# Tuning a nanobody against a cyanobacterial SlmA-like domain

The target is a tetracyclin repressor SlmA-like C-terminal domain-containing protein from Cyanophyceae: MVRLSWTGTPLEIAIPELIRAVIAAHAINPRLHQVLNEEIPRSERLQQMQQAEERIAGLLRAYLERWNSRIHPSNLEMTVFILGRTVESLCHSAVIEHPDFVIDSQFEQEVSNLLLSYLVGKPLLNADLKP

The starting binder is a nanobody (VHH): QVQLVESGGGLVQAGGSLRLSCAASGFTNIFGIMAWYRQAPGKEREWVAAISAATGLTRYADSVKGRFTISRDNAKNTVYLQMNSLKPEDTAVYYCNVFEILADLDADEYWGQGTQVTVSA

Predicted complex (target, then binder):
Amino acid sequence: MVRLSWTGTPLEIAIPELIRAVIAAHAINPRLHQVLNEEIPRSERLQQMQQAEERIAGLLRAYLERWNSRIHPSNLEMTVFILGRTVESLCHSAVIEHPDFVIDSQFEQEVSNLLLSYLVGKPLLNADLKP
Amino acid sequence: QVQLVESGGGLVQAGGSLRLSCAASGFTNIFGIMAWYRQAPGKEREWVAAISAATGLTRYADSVKGRFTISRDNAKNTVYLQMNSLKPEDTAVYYCNVFEILADLDADEYWGQGTQVTVSA
């Protein structure tokens, strides 16, 4: 895995740029849009969605390994899984059900805030539930 | 292919100003982060400032806030670092950096060769 120096950039710049890139990939990639509109068999659509999830997870892992001491979640593997699936699922569903969200900068801001709040916010259920 | 060329470094007395430039070529998409890093002799490279290519949002390391300003000229694909009120501790090689996430969600990172800034007492 190539170590990316962007991991030195503050969360408040890096996370929104990742979210913007994922949204743009769904909005301006005609082949991906056609897959979501059922021109390609379901099994191929699932494979492409899994590949996108894996790429998002990879970017998140590279970034969060540097920022581990600043973020609340302590289980990096679980955190990367949760966030990668969340981002891909939201973007995928928006293209199908709310394409107006995909071109709305407020959607990008809301998804970015969701990730930032999870990463730096204190849990309401508390740390005493550690395994 | 993306190439980054820094310029504008030099020798300046404390309290003076310099403006660094980073000319970028070969970009096909501007979803990314443009940043300046610096490395003083015997120290690790450290982040100085960053600007979002898409939104123009900027952030700065605490040591340079209020003295340095990062900016971008979209028409020339050039990133600038205006450095005011320079201190001897700002002496370093300054590197331009671009991080770009592509449409297939692959990521690319580019560095310039660096430009020397020396601040004398």

The site is mostly helical. It runs from the target's N-terminal Leu4, Ser5 and Trp6, past Ile13 and the charged pair Glu17 and Arg20, to a largely nonpolar patch around Ala21, Val22, Ile56 and Leu59, bordered by Arg55. Numbering is sequential along each chain and follows no antibody scheme. All structures and binding effects here are computed rather than measured.

## Round 1: Leu105Trp

Leu105, in the binder's CDR3, rests against target Val22, Ala25, Ala52, Arg55 and Ile56. The Leu105Trp variant is expected to bind less tightly than the parent sequence, meaning the best design so far, and is dropped. No reliable bound arrangement emerges, so there are no new contacts to inspect. The indole may simply be too large for this patch.

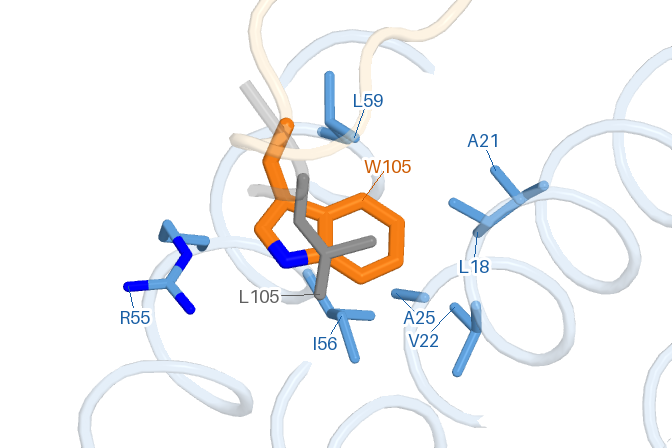
Leu105Trp, with the old side chain gray, the new one orange, and target residues including Val22, Ala25, Arg55 and Ile56 blue. In every panel, a dashed line is a polar contact in that particular model; some don't hold up in repeat predictions, and the text doesn't count them.

## Round 2: Gly32His, Ile33His, Asn97Gln

In CDR1, the Gly32 backbone hydrogen-bonds to target Glu17, while Ile33 covers target Thr9, Ile13, Ala14 and Glu17. CDR3's Asn97 grazes target Ser5. The predicted effect of the three mutations is detrimental, so the parent sequence stands. This variant cannot be placed on the target with confidence. Adjacent histidines could crowd CDR1, but no single mutation can be blamed.

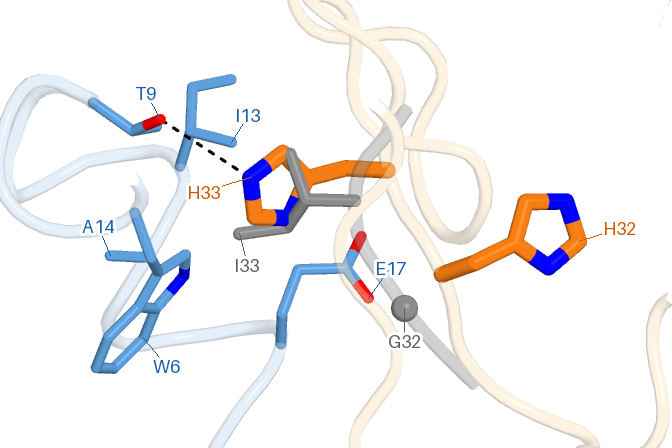
Gly32His and Ile33His beside target Thr9, Ile13, Ala14 and Glu17.

## Round 3: Phe99Gln

CDR3's Phe99 lies against target Leu4 and Trp6. Following Phe99Gln, the complex shows essentially unchanged predicted binding, and Phe99 stays. Glutamine gives up the target's Leu4 but still touches Trp6 and hydrogen-bonds to it. That polar contact may offset the loss of the ring.

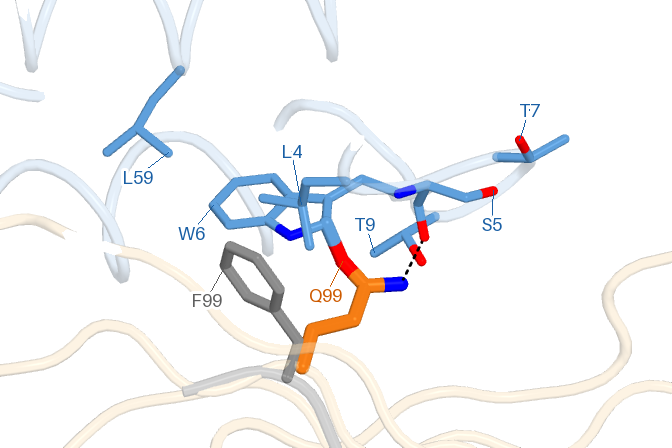
Phe99Gln near target Leu4, Ser5, Trp6 and Thr7.

## Round 4: Thr58Ala

Thr58, in CDR2, makes only marginal contact with target Ile13. The Thr58Ala variant gains predicted affinity and becomes the parent sequence. Alanine is just as peripheral, although binder Glu109 now leans on target Trp6. The local contacts do not explain the gain.

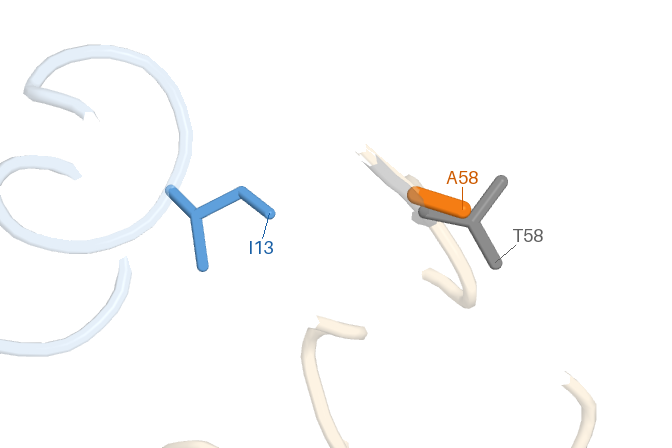
Thr58Ala with target Ile13.

## Round 5: Ala54Arg, Asp104Ser

CDR2's Ala54 touches target Arg20, and CDR3's Asp104 has a backbone hydrogen bond to target Arg55. The double variant is expected to bind more tightly than the parent sequence, and both mutations carry forward.

Arg54 forms salt bridges with target Glu17 and Glu108 while lying against target Arg20. Reaching two carboxylates plausibly outweighs the repulsion between the arginines. Ser104 keeps the backbone bond, and its share of the gain cannot be separated out.

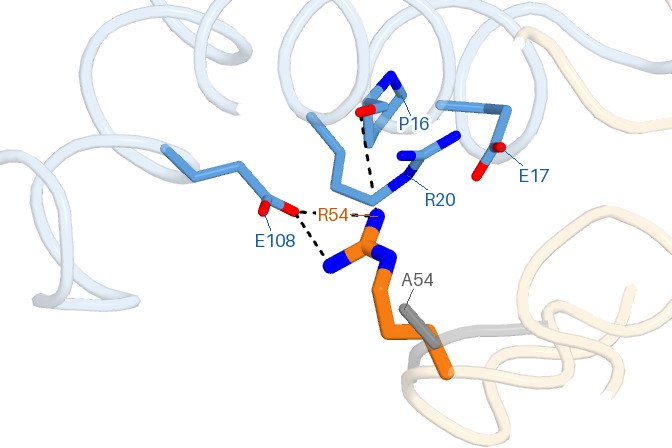
Ala54Arg among target Glu17, Arg20 and Glu108.

## Round 6: Ile33Leu, Arg54Asp

Binder Ile33 now contacts target Ile13 and Glu17, and binder Arg54 bridges the two glutamates. The modelled effect of this pair is strongly detrimental, and neither mutation is kept.

Leu33 retains both contacts and adds target Thr9. Asp54 pairs with target Arg20 but gives up both glutamate bridges. An acid looks sensible if you consider that arginine alone, but the neighboring carboxylates probably make it a poor trade. The leucine may also contribute.

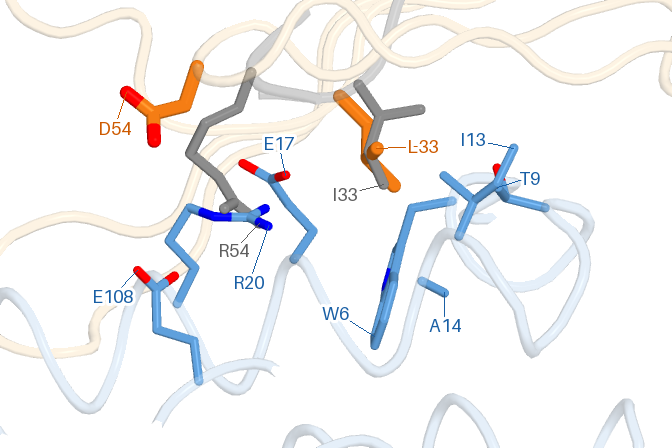
Ile33Leu and Arg54Asp with target Thr9, Ile13, Glu17, Arg20 and Glu108.

## Round 7: Ile33Val, Arg54Ser

Again, binder Ile33 starts on target Ile13 and Glu17, and binder Arg54 on target Glu17, Arg20 and Glu108. Following these mutations, the complex shows impaired predicted binding, so the parent sequence stays.

Val33 touches only target Thr9, while Ser54 hydrogen-bonds to target Glu17 and Arg20. Neutral hydrogen bonds may be a weak substitute for salt bridges, though the altered CDR1 packing could matter too.

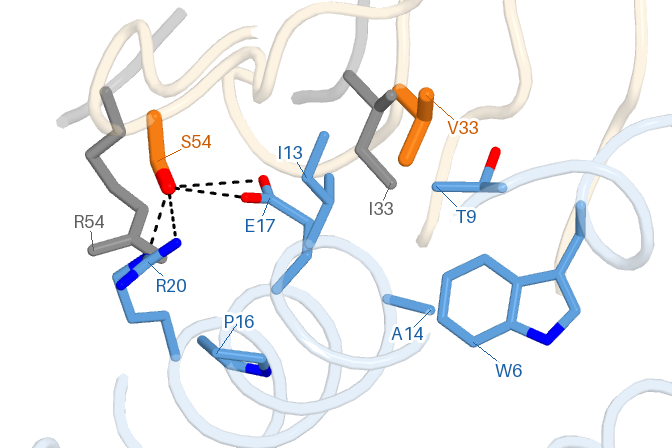
Ile33Val and Arg54Ser near target Thr9, Ile13, Glu17 and Arg20.

## Round 8: Ala107Leu

Ala107, in CDR3, hardly reaches target Leu4. The Ala107Leu variant gains computed affinity and is adopted. Leucine settles against target Trp6, and framework residues Tyr37 and Arg45 pick up target Leu4, while some contacts with target Ser5 disappear. Burying more nonpolar surface against the indole is the likely benefit.

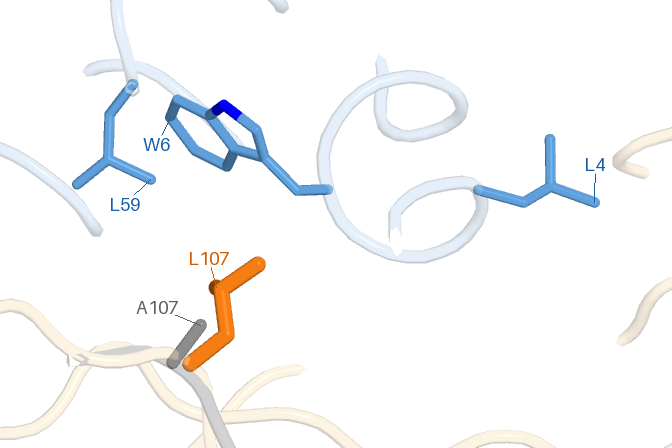
Ala107Leu with target Leu4, Trp6 and Leu59.

## Round 9: Ile33Lys, Arg54His, Asp106Ala

Binder Ile33 sits on target Ile13 and Glu17. Binder Arg54 currently touches target Arg20 and pairs with target Glu108, and CDR3's Asp106 pairs with target Arg55. The triple variant is expected to bind far less tightly than the parent sequence and is discarded.

Lys33 hydrogen-bonds to the target's Thr9 and Ser5 backbone, His54 keeps only target Arg20, and Ala106 has no persistent contact. Losing two salt bridges while placing a charge beside target Ile13 could account for the drop.

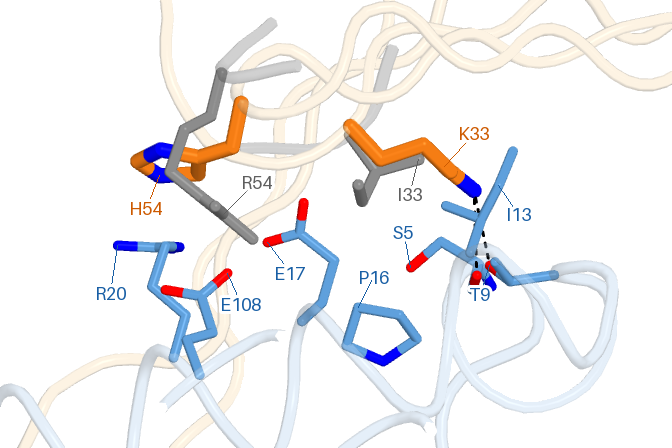
Ile33Lys and Arg54His with target Ser5, Thr9, Ile13, Arg20 and Glu108.

## Round 10: Arg54Leu, Ser104Asn

Binder Arg54 contacts target Arg20 and Glu108, and binder Ser104 has the backbone bond to target Arg55. The computed effect on binding is detrimental, and the parent sequence is retained. Asn104 preserves that bond, whereas Leu54 rests on target Arg20 with no salt bridge. The missing charge is the likelier cause, although it is not tested alone.

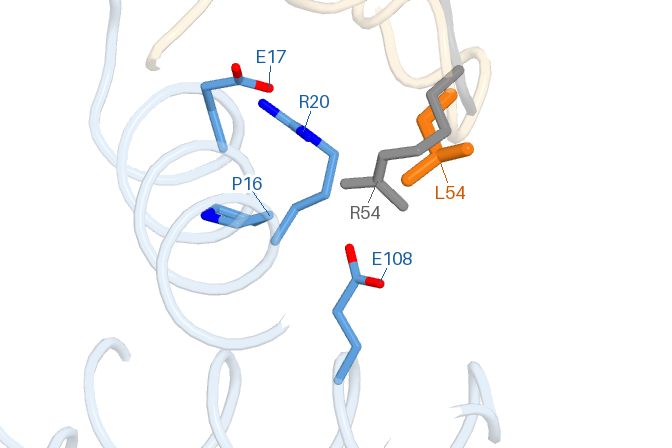
Arg54Leu beside target Pro16, Glu17, Arg20 and Glu108.

## Round 11: Ile33Val, Asn97Ser, Asp106Thr

Binder Ile33 touches target Ile13 and Glu17, Asn97 skims target Ser5, and Asp106 forms a salt bridge with target Arg55. Following the three mutations, the complex shows improved predicted binding, and all enter the parent sequence.

Val33 keeps both contacts, Ser97 hydrogen-bonds to target Ser5, and Thr106 only brushes target Arg55. Binder Ser52 also gains a hydrogen bond to target Glu17. The new bonds may explain the gain, but the credit belongs to the set. Valine, part of a losing pair in round 7, is evidently acceptable in this company.

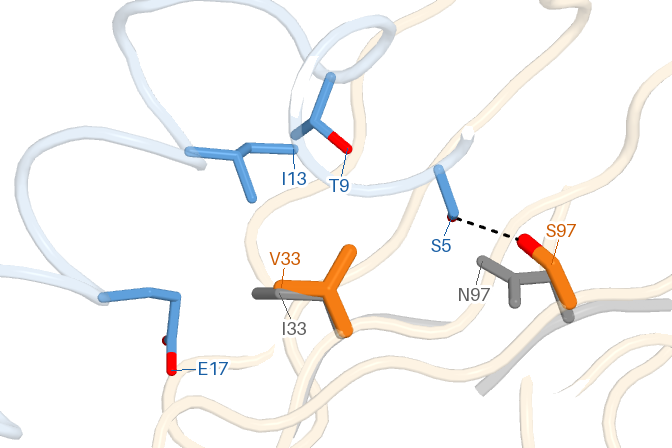
Ile33Val and Asn97Ser with target Ser5, Thr9, Ile13 and Glu17.

## Round 12: Phe99Lys

Binder Phe99 now spans target Ser5, Trp6 and Thr9. The Phe99Lys variant loses a great deal of predicted affinity and is rejected. Lysine holds on to target Ser5 alone, and binder Ser97 loses its hydrogen bond. Since neutral glutamine is tolerated in round 3, the problem is probably an unpaired charge plus lost contact with target Trp6, more than the absence of a ring.

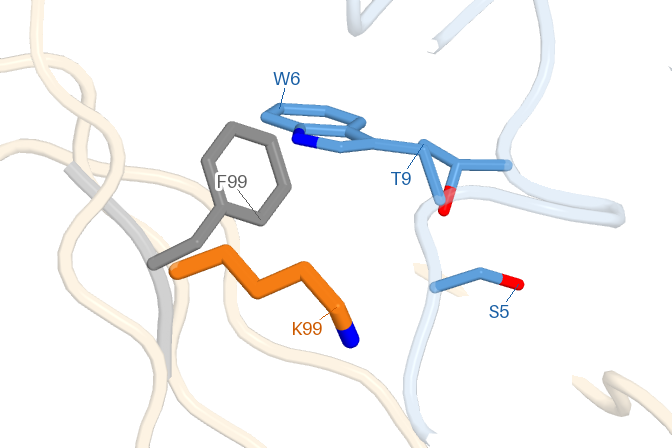
Phe99Lys next to target Ser5, Trp6 and Thr9.

## Round 13: Phe99Trp

The starting point is again binder Phe99 on target Ser5, Trp6 and Thr9. The Phe99Trp variant is expected to bind about as well as the parent sequence, which stays in place. Tryptophan keeps those contacts, extends to target Ala14 and Glu17, and hydrogen-bonds to the target's Thr9 and Ser5 backbone. The extra contacts bring no clear benefit, perhaps because phenylalanine already covers the useful surface.

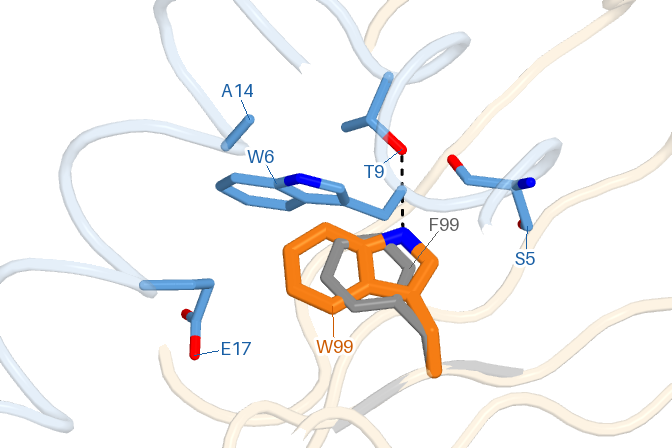
Phe99Trp among target Ser5, Trp6, Thr9, Ala14 and Glu17.

## Round 14: Val33Tyr, Arg54Asn, Ala103Leu

Binder Val33 contacts target Ile13 and Glu17, Arg54 bridges target Glu17 and Glu108, and CDR3's Ala103 touches target Ala24. The predicted effect of these mutations is severely detrimental, and none is kept.

Tyr33 spreads over more surface and hydrogen-bonds to the target's Trp6 backbone, and Leu103 adds target Ile28. Asn54, however, retains only target Arg20. The lost salt bridges probably matter, and tyrosine may disturb its neighbors, since binder Tyr37, Ser97 and Phe99 each lose a contact.

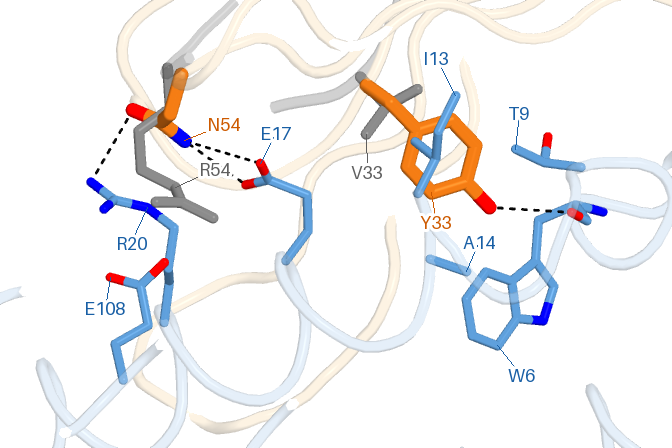
Val33Tyr and Arg54Asn with target Trp6, Ile13, Glu17, Arg20 and Glu108.

## Round 15: Leu105Gly

Binder Leu105 nestles among target Ala21, Val22, Ala25, Ala52, Arg55 and Ile56. The Leu105Gly variant roughly keeps its predicted affinity, and the parent sequence retains leucine.

Glycine makes only glancing contacts, but binder Leu107 gains target Leu59, and framework Tyr37 and Arg45 regain target Leu4, which may compensate. Together with round 1, this suggests that overfilling the patch costs more than underfilling it.

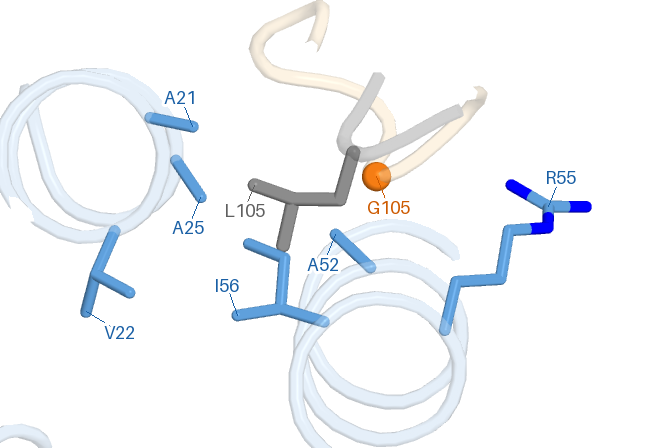
Leu105Gly with target Ala21, Val22, Ala25, Ala52, Arg55 and Ile56.

## Round 16: Val33Pro, Phe99Ile

Binder Val33 lies on target Ile13 and Glu17, and binder Phe99 on target Ser5, Trp6 and Thr9. Following both mutations, the modelled complex shows greatly impaired binding, and the pair is dropped.

Pro33 keeps valine's contacts, while Ile99 touches only target Trp6. In CDR2, Ser52 and Arg54 both lose their bonds to target Glu17. Proline may distort CDR1 and shift the adjacent loop, or the branched isoleucine may fit poorly; this round cannot distinguish the two.

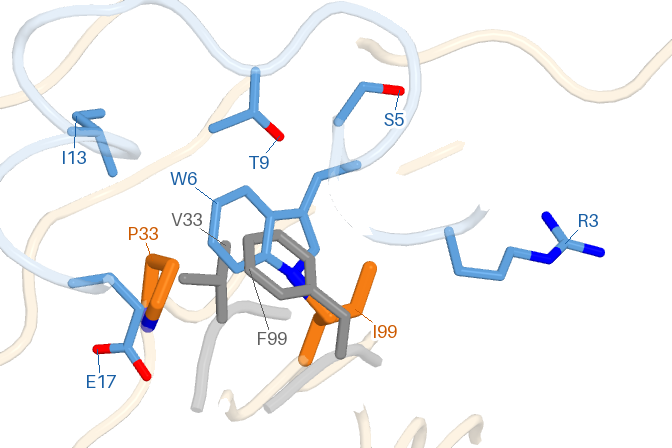
Val33Pro and Phe99Ile near target Ser5, Trp6, Thr9, Ile13 and Glu17.

## The resulting design and what the target wants

The best design overall is the one from round 11: QVQLVESGGGLVQAGGSLRLSCAASGFTNIFGVMAWYRQAPGKEREWVAAISARTGLARYADSVKGRFTISRDNAKNTVYLQMNSLKPEDTAVYYCSVFEILASLTLDEYWGQGTQVTVSA

It carries Ile33Val, Ala54Arg, Thr58Ala, Asn97Ser, Asp104Ser, Asp106Thr and Ala107Leu. It is predicted to bind far better than the starting nanobody, with a confidently modelled interface.

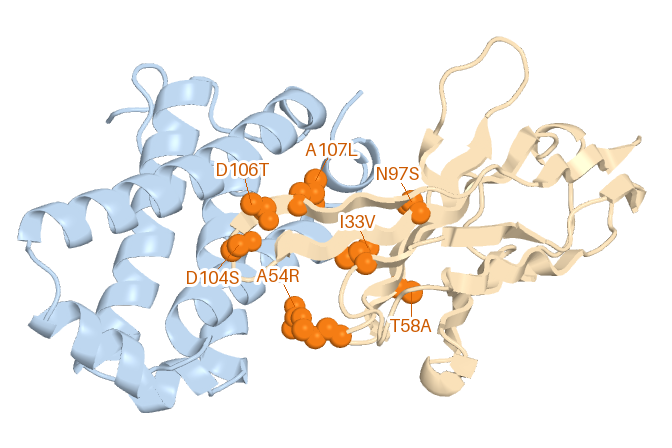
The final complex, with the target pale blue, the binder pale orange, and side chains that differ from the start as orange spheres.

Around target Glu17 and Glu108, the predictions favor arginine at binder position 54, despite the nearby target Arg20. Every variant replacing it fares worse, though each also carries other mutations. Against target Ile13, they favor a compact branched residue, valine or isoleucine, at position 33. Alanine is preferred to threonine at 58, for no evident reason.

Along the target's N-terminal stretch, they favor leucine at binder position 107 and an uncharged residue at 99 that reaches target Trp6, with phenylalanine, tryptophan and glutamine all serving. Binder Tyr37, Ser97 and Glu109 supply hydrogen bonds around target Ser5. Binder Ile101 and Leu105 cover the nonpolar helical patch, although the leucine side chain appears dispensable.

The predictions argue most clearly against lysine at 99 and tryptophan at 105, and more tentatively against charged, aromatic or proline residues at 33. They favor side chains whose size and charge suit their surroundings over those that merely add contacts.